Changing a nanobody against a GSKIP domain-containing protein

The target is a GSKIP domain-containing protein from Schizosaccharomyces.

Target sequence: MSNQQYQIELENAYCEFRNGLKEMSKKEDYLKVVTNEQVEATLAWENGEWVWEEQQGEGEEVELKKRFPTCESALLTMSPSFQRWFHNQLASRLSSLAQ

Starting nanobody, numbered sequentially rather than by an antibody scheme: QVQLQESGGGLVQAGGSLRLSCAASGNNFILFLTGWYRQAPGKERELVASITLTGNTNYADSVKGRFTISRDNAKNTVYLQMNSLKPEDTAVYYCAALALFRGDGSFSFRSLTAYWGQGTQVTVSS

Predicted starting complex, target first:
């Protein structure tokens, strides 16, 4: 993915998903997120995947790092509150298209 | 194109049970939401139950505790188990889904397309 396409993907994820999170910030080459569960993490595009990394204190031997095919799959897997918000958005969308 | 095939409707006495099925078919699609709507004669179509690709469910207040929506990912099929049926549950039940096609690029709520089945009649006699 070109650098320009990567920036388009970060912007799209920010615009679509920020309201399902306590906080979301677009940085130069990653997204910083805080979930409503108070989990602080980053999402970056790496080798064709979205990489979720939770912040850990200095000196920690174990890093939480998980890979997902899409940004929404990471958020849906890692945040139960995001799952609920996402479902509500989908339900609202289907109801508005019911006719 | 996604096609939705409903089955399992019919006539049942009040207090009885029915299980509706909705099988989805097509190429290169992901269903983000699948659900059941119903429409009685002279009434507007209303949401009965829905389920997301991650298993989150939603129910109309009138069916909570009596109806259960579930999904079998291997069969691309969604079920509505209807227990303790009442005459007011009589309606045509429609399966509906929101789909995204893999060639549509990045996810956007505005890119989701709605699909509807043809409907299956459920009649609950007193």
């Amino acid at each position: 993915m070109s650098n320009q396409q990567y920036q388009i993907e970060l912007e799209n994820a920010y615009c679509e998903f920020r309201n399902g999170l306590k906080e979301m910030s677009k940085k130069e080459d990653y997204l910083k997120v805080v979930t409503n569960e108070q989990v602080e993490a980053t999402l970056a595009w790496e080798n064709g995947e979205w990489v979720w990394e939770e912040q850990q204190g200095e000196g920690e031997e174990v890093e939480l790092k998980k890979r997902f095919p899409t940004c929404e799959s990471a958020l849906l897997t890692m945040s139960p509150s995001f799952q609920r918000w996402f479902h509500n958005q989908l339900a609202s969308r289907l109801s508005s298209l019911a006719q | 194109q996604v096609q939705l095939q409903e089955s399992g409707g019919g006539l049942v006495q009040a207090g009885g049970s029915l299980r509706l099925s909705c099988a989805a078919s097509g190429n290169n699609f992901i269903l983000f939401l699948t659900g059941w709507y119903r429409q009685a004669p002279g009434k507007e179509r209303e949401l009965v139950a829905s389920i997301t690709l991650t298993g989150n469910t939603n129910y109309a207040d009138s069916v909570k505790g009596r109806f259960t929506i579930s999904r079998d990912n291997a069969k691309n099929t969604v079920y509505l188990q209807m227990n303790s049926l009442k005459p007011e549950d009589t309606a045509v039940y429609y399966c509906a889904a929101l789909a995204l096609f893999r060639g549509d690029g990045s996810f956007s709520f505005r890119s989701l397309t709605a699909y509807w089945g043809q409907g299956t009649q459920v009649t609950v006699s007193s």

All structures and binding effects here are computational predictions, not experimental measurements.

In the first trial, binding with leucine in place of the binder's Phe32 is predicted to worsen. This CDR1 phenylalanine rests against target Phe86 and Leu90, whereas leucine reaches only Leu90. Although binder Phe109 picks up a contact with target Phe17, the starting design remains the current lead.

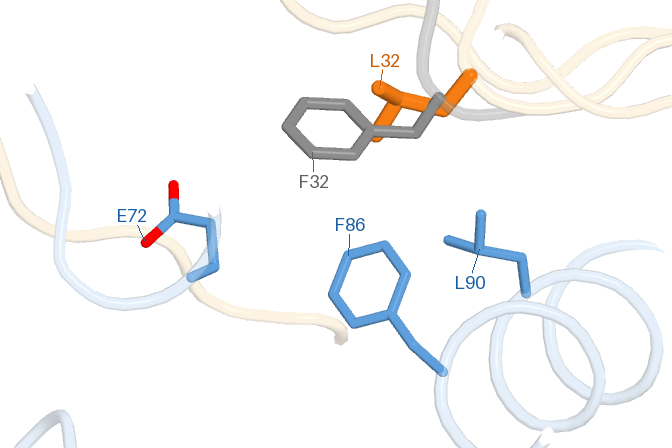
Leucine in place of Phe32 near target Glu72, Phe86 and Leu90, with the old side chain gray, the new one orange and target residues blue. Dashes in these pictures mark polar contacts in a single prediction; some don't hold up in repeat predictions, and the text doesn't count them.

With tyrosine in place of Phe109 in CDR3, the binder is predicted to be far looser than the current lead. Phe109 sits among target Trp85, Phe86, Gln89 and Leu90, while its backbone hydrogen-bonds to Glu16 and Arg93. The variant cannot be placed reliably on the target. One inference is that this largely nonpolar site has neither room nor a partner for the added hydroxyl.

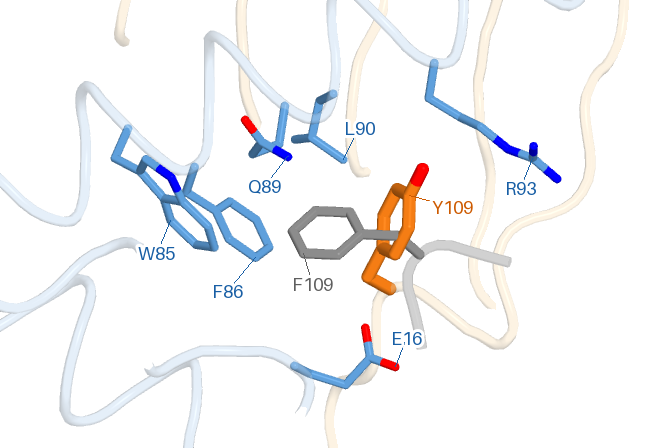
Tyrosine in place of Phe109, laid onto the earlier pose beside target Trp85, Phe86, Gln89 and Leu90.

The computed effect of lysine in place of Thr52 and isoleucine in place of Phe107 is a large reduction in binding. Thr52, in CDR2, lies against target His87. Phe107, in CDR3, meets target Phe17, Glu72 and Phe86, and its backbone bonds to Asn12. No dependable complex emerges, so the cause could be the long, charged lysine, the loss of the broad ring, or both.

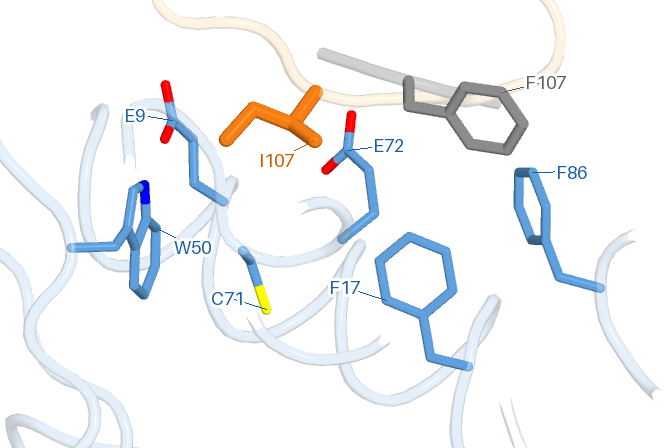
Isoleucine in place of Phe107, near target Phe17, Glu72 and Phe86.

Binding with glutamine in place of Phe32 is expected to remain comparable, and the change is not kept. Like leucine, glutamine keeps target Leu90 and loses Phe86, so that loss alone cannot explain leucine's poorer result. Elsewhere, binder Asn56 gains a hydrogen bond to target His87, and binder Arg110 loses its backbone bond to target Arg93.

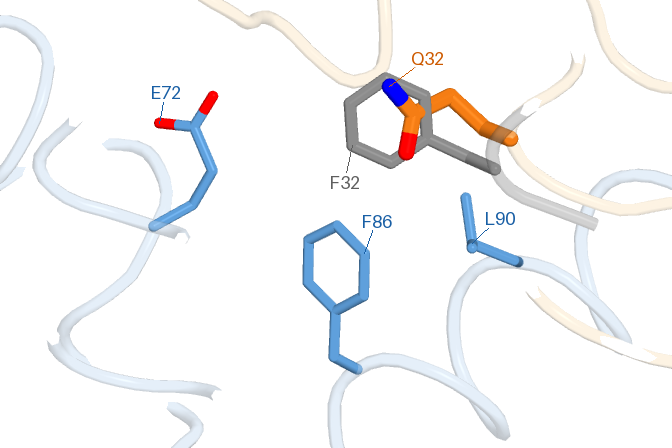
Glutamine in place of Phe32, near target Glu72, Phe86 and Leu90.

Predicted binding with leucine in place of Asn56 holds. This CDR2 asparagine touches and hydrogen-bonds to target Gln83. Leucine cannot make that bond but lies against both Gln83 and His87, perhaps an even trade of polar contact for packing. Binder Asn58 also settles against His87, while the Arg110 backbone bond again disappears. The current lead stands.

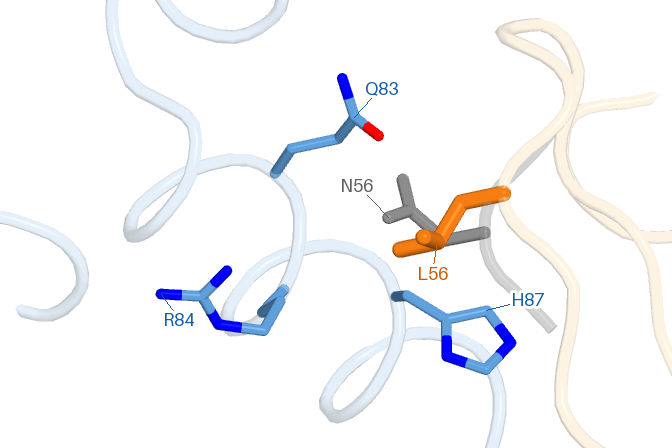
Leucine in place of Asn56, beside target Gln83, Arg84 and His87.

With aspartate in place of Asn28 and leucine again in place of Asn56, the binder is predicted to be on par with the current lead. Position 28, in CDR1, makes no lasting target contact with either side chain. Leu56 now reaches target Arg84 as well as Gln83 and His87, without evident benefit. Neither change is carried forward.

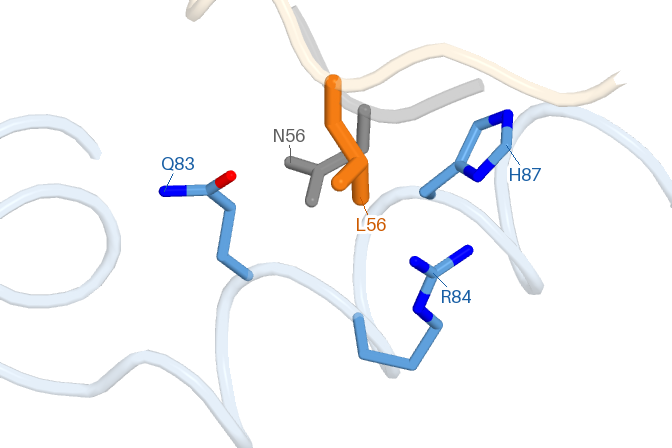
Leucine in place of Asn56, with target Gln83, Arg84 and His87.

The modelled effect of tryptophan in place of Leu98 and asparagine in place of Ser106 is a large reduction in binding. In the current lead's CDR3, Leu98 nestles against target Leu90, Arg93 and Leu94, and Ser106 hydrogen-bonds to target Glu9. The variant has no trustworthy bound arrangement. A bulky indole could crowd the target helix, though this trial does not separate the changes.

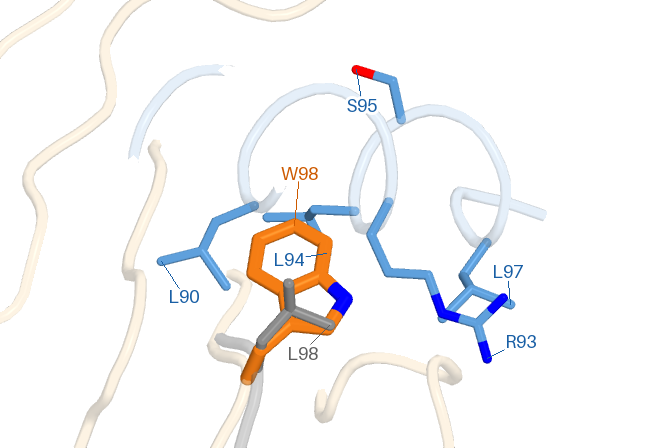
Tryptophan in place of Leu98, laid onto the earlier pose beside target Leu90, Arg93 and Leu94.

Binding of the target with alanine in place of Asn58 is predicted to improve. Both side chains at this CDR2 position only graze target His87. Framework Trp116 gains contact with target Leu94, and binder Arg110 loses its backbone bond to Arg93. These contacts do not clearly explain the gain, although removing a little-used amide may lower the cost of shedding water. The Ala58 design becomes the current lead.

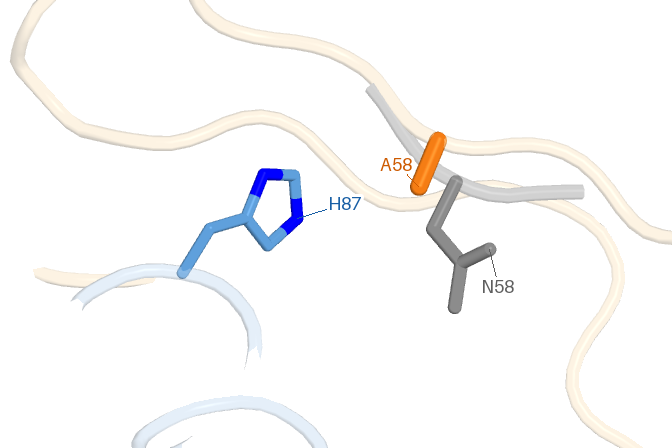
Alanine in place of Asn58, near target His87.

Computed binding with isoleucine in place of Phe32 and leucine in place of Phe107 worsens sharply. Both original rings touch target Phe86, with Phe32 also covering Leu90 and Phe107 covering Phe17 and Glu72. Smaller aliphatic groups may leave this surface poorly filled, but the variant's position is too uncertain to show it, and neither change can be blamed alone.

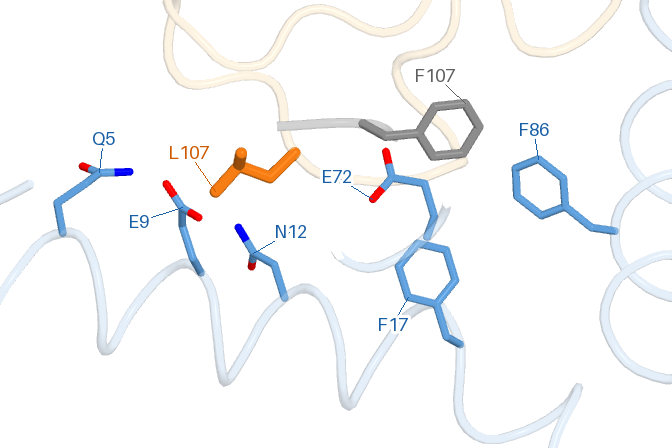
Leucine in place of Phe107, near target Asn12, Phe17, Glu72 and Phe86.

With glycine in place of Ser50 and alanine in place of Ser106, the binder is expected to be far looser than the current lead. Removing these hydroxyls removes hydrogen bonds to target His87 and Glu9, respectively. Gly50, in CDR2, keeps no steady contact, while Ala106 rests against target Glu9 and Asn12. Binder Leu33 also parts from target Ala91, Leu98 parts from target Arg93, and Tyr37 loses its bond to target Ser95. Such scattered losses suggest that the pair disturbs the seating of the whole binder.

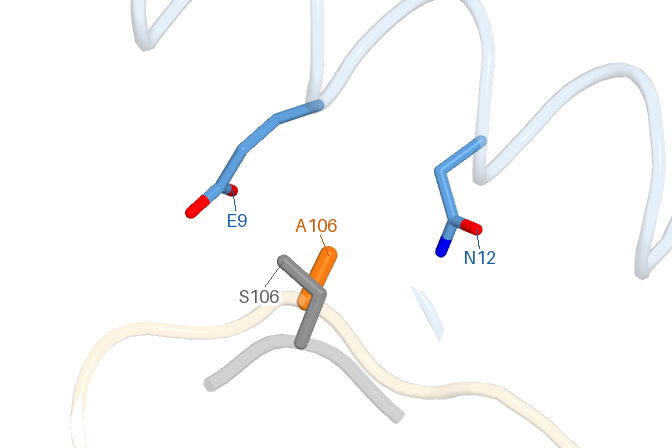
Alanine in place of Ser106, beside target Glu9 and Asn12.

The predicted effect of methionine in place of Leu98 and isoleucine in place of Ser106 is a large reduction in binding. No reliable complex is available to inspect. Flexible methionine may fit target Leu90, Arg93 and Leu94 less well than leucine, and branched isoleucine cannot reproduce serine's bond to target Glu9. Either could contribute, and both are set aside.

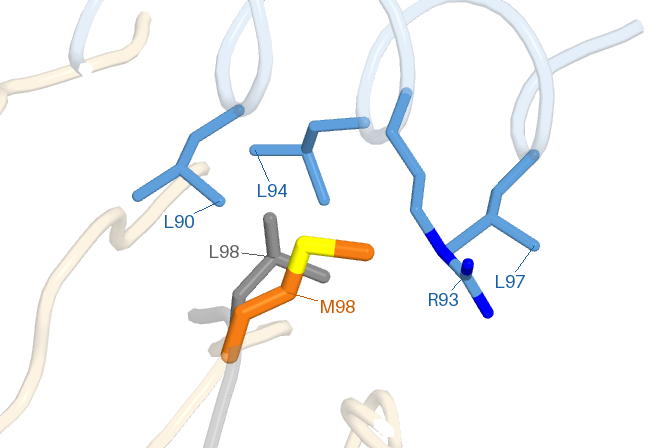
Methionine in place of Leu98, near target Leu90, Arg93, Leu94 and Leu97.

Binding with aspartate in place of Thr52 and phenylalanine in place of Asn56 is predicted to improve. Asp52 retains threonine's packing against target His87 and adds a hydrogen bond, as suits a carboxylate beside an imidazole. Phe56 gives up asparagine's bond to target Gln83 but spreads its ring across Gln83, Arg84 and His87. Binder Thr54 now bonds to Gln83, and framework Tyr37 adds packing against target Ser95 and a bond to its backbone. The changes share the credit and join Ala58 in the current lead.

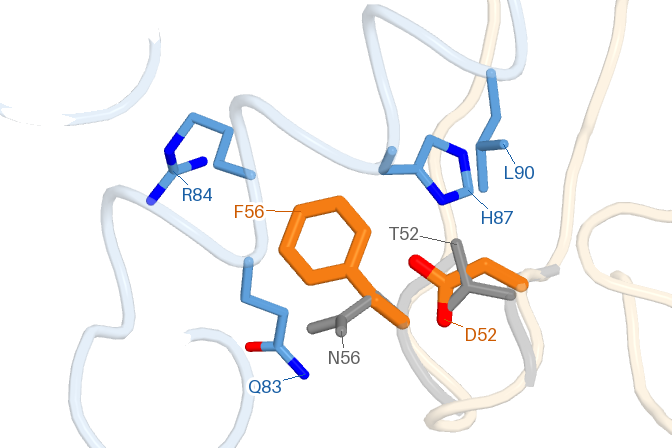
Aspartate in place of Thr52 and phenylalanine in place of Asn56, beside target Gln83, Arg84 and His87.

Modelled binding with proline in place of Ile51 worsens greatly. Either residue makes only glancing contact with target His87, yet binder Tyr37 loses its packing and hydrogen bonds with target Ser95. A backbone bond from binder Phe109 to target Arg93 does not compensate. Proline restricts the backbone and lacks an amide hydrogen, so it may distort the strand carrying Ser50 and Asp52.

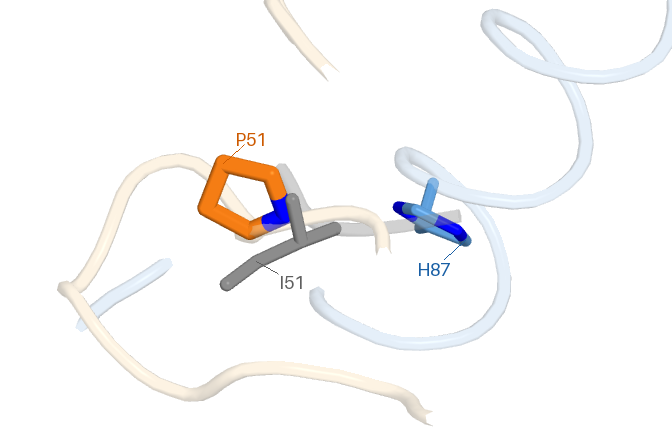
Proline in place of Ile51, near target His87.

With threonine in place of Asp52 and leucine in place of Phe56, the binder is predicted to be looser than the current lead. Thr52 touches target His87 without bonding to it, Leu56 meets the same target residues as phenylalanine, and binder Tyr37 loses its packing against target Ser95. This supports keeping the aspartate and the ring, without showing which matters more.

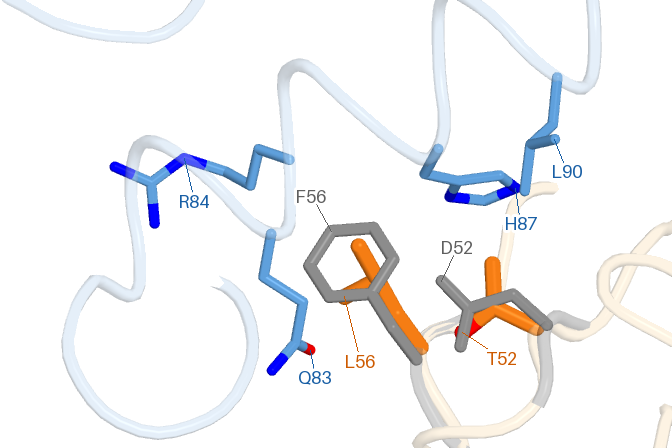
Threonine in place of Asp52 and leucine in place of Phe56, beside target Gln83, Arg84 and His87.

The computed effect of glutamate in place of Arg110 on binding, judged against the current lead, is neutral. This CDR3 arginine only brushes target Arg93, whereas in the variant the backbones of Glu110 and Phe109 both bond to it. The new negative charge forms no salt bridge, which may explain why the reversal matters so little. Arg110 stays.

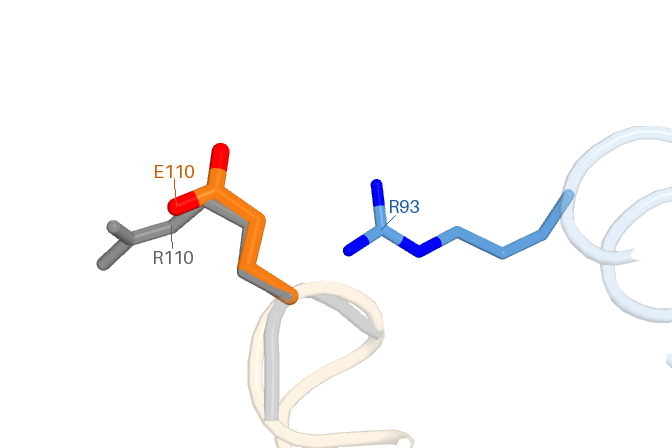
Glutamate in place of Arg110, near target Arg93.

Binding with arginine in place of Ser106 is expected to remain comparable. A salt bridge replaces the hydrogen bond to target Glu9, and the longer chain lies against target Asn12. The cost of ordering a flexible arginine may cancel any gain. Serine is retained, though this position can evidently accept a larger residue.

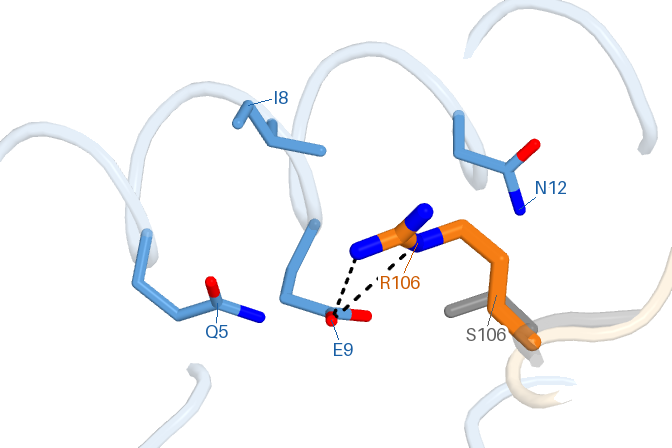
Arginine in place of Ser106, near target Gln5, Ile8, Glu9 and Asn12.

Predicted binding with leucine in place of Phe109 and histidine in place of Ala114 holds. Leu109 keeps the backbone bond to target Glu16 and contact with Gln89 and Leu90, exchanging Trp85 and Phe86 for Arg93. His114, in CDR3, touches target Leu97 as alanine does, and binder Phe107 gains target Leu90. Repacking may make up for the missing ring in this pairing. Neither change is kept.

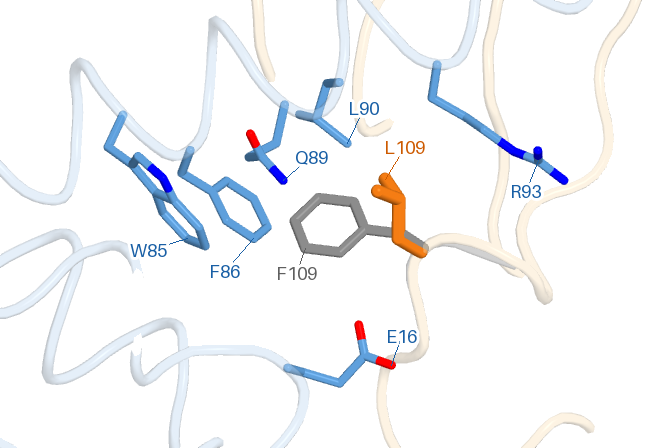
Leucine in place of Phe109, near target Glu16, Trp85, Phe86, Gln89, Leu90 and Arg93.

The best design overall carries Asp52, Phe56 and Ala58. It is predicted to bind better than the starting nanobody, and its interface is modelled with confidence.

Final sequence: QVQLQESGGGLVQAGGSLRLSCAASGNNFILFLTGWYRQAPGKERELVASIDLTGFTAYADSVKGRFTISRDNAKNTVYLQMNSLKPEDTAVYYCAALALFRGDGSFSFRSLTAYWGQGTQVTVSS

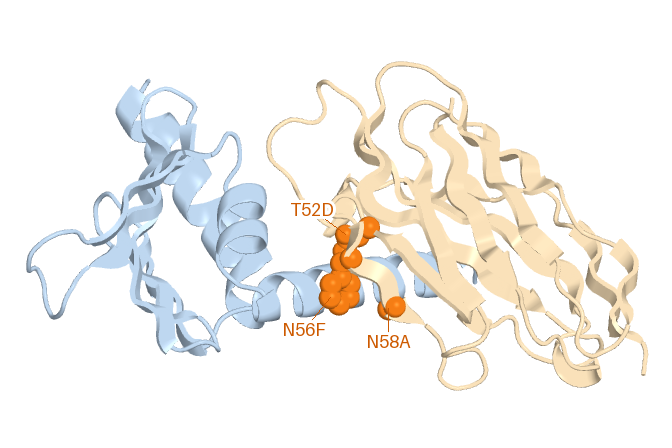
The final complex, with the target pale blue, the binder pale orange and the side chains that differ from the start as orange spheres.

The predictions favor a binder that covers the target's helical surface from Phe86 to Ala98 with nonpolar side chains. Binder Phe32, Leu33, Ala96, Leu98, Phe109, Ala114 and Trp116 supply that cover, while Phe107 spans target Phe17, Glu72 and Phe86. Around target His87, they favor a hydroxyl at binder position 50, aspartate at 52 together with phenylalanine at 56, and a small alanine at 58. Hydrogen bonds complete the interface, from binder Tyr37, Thr54, Ser106 and Ser108 to target Ser95, Gln83, Glu9 and Glu16, respectively.

The predictions tolerate glutamine at binder position 32, arginine at 106 and glutamate at 110, but disfavor leucine at 32 and, more strongly, proline at 51 and tyrosine at 109. They also favor leaving Ser50, Leu98 and Phe107 alone, with less certainty because each is replaced only alongside another change.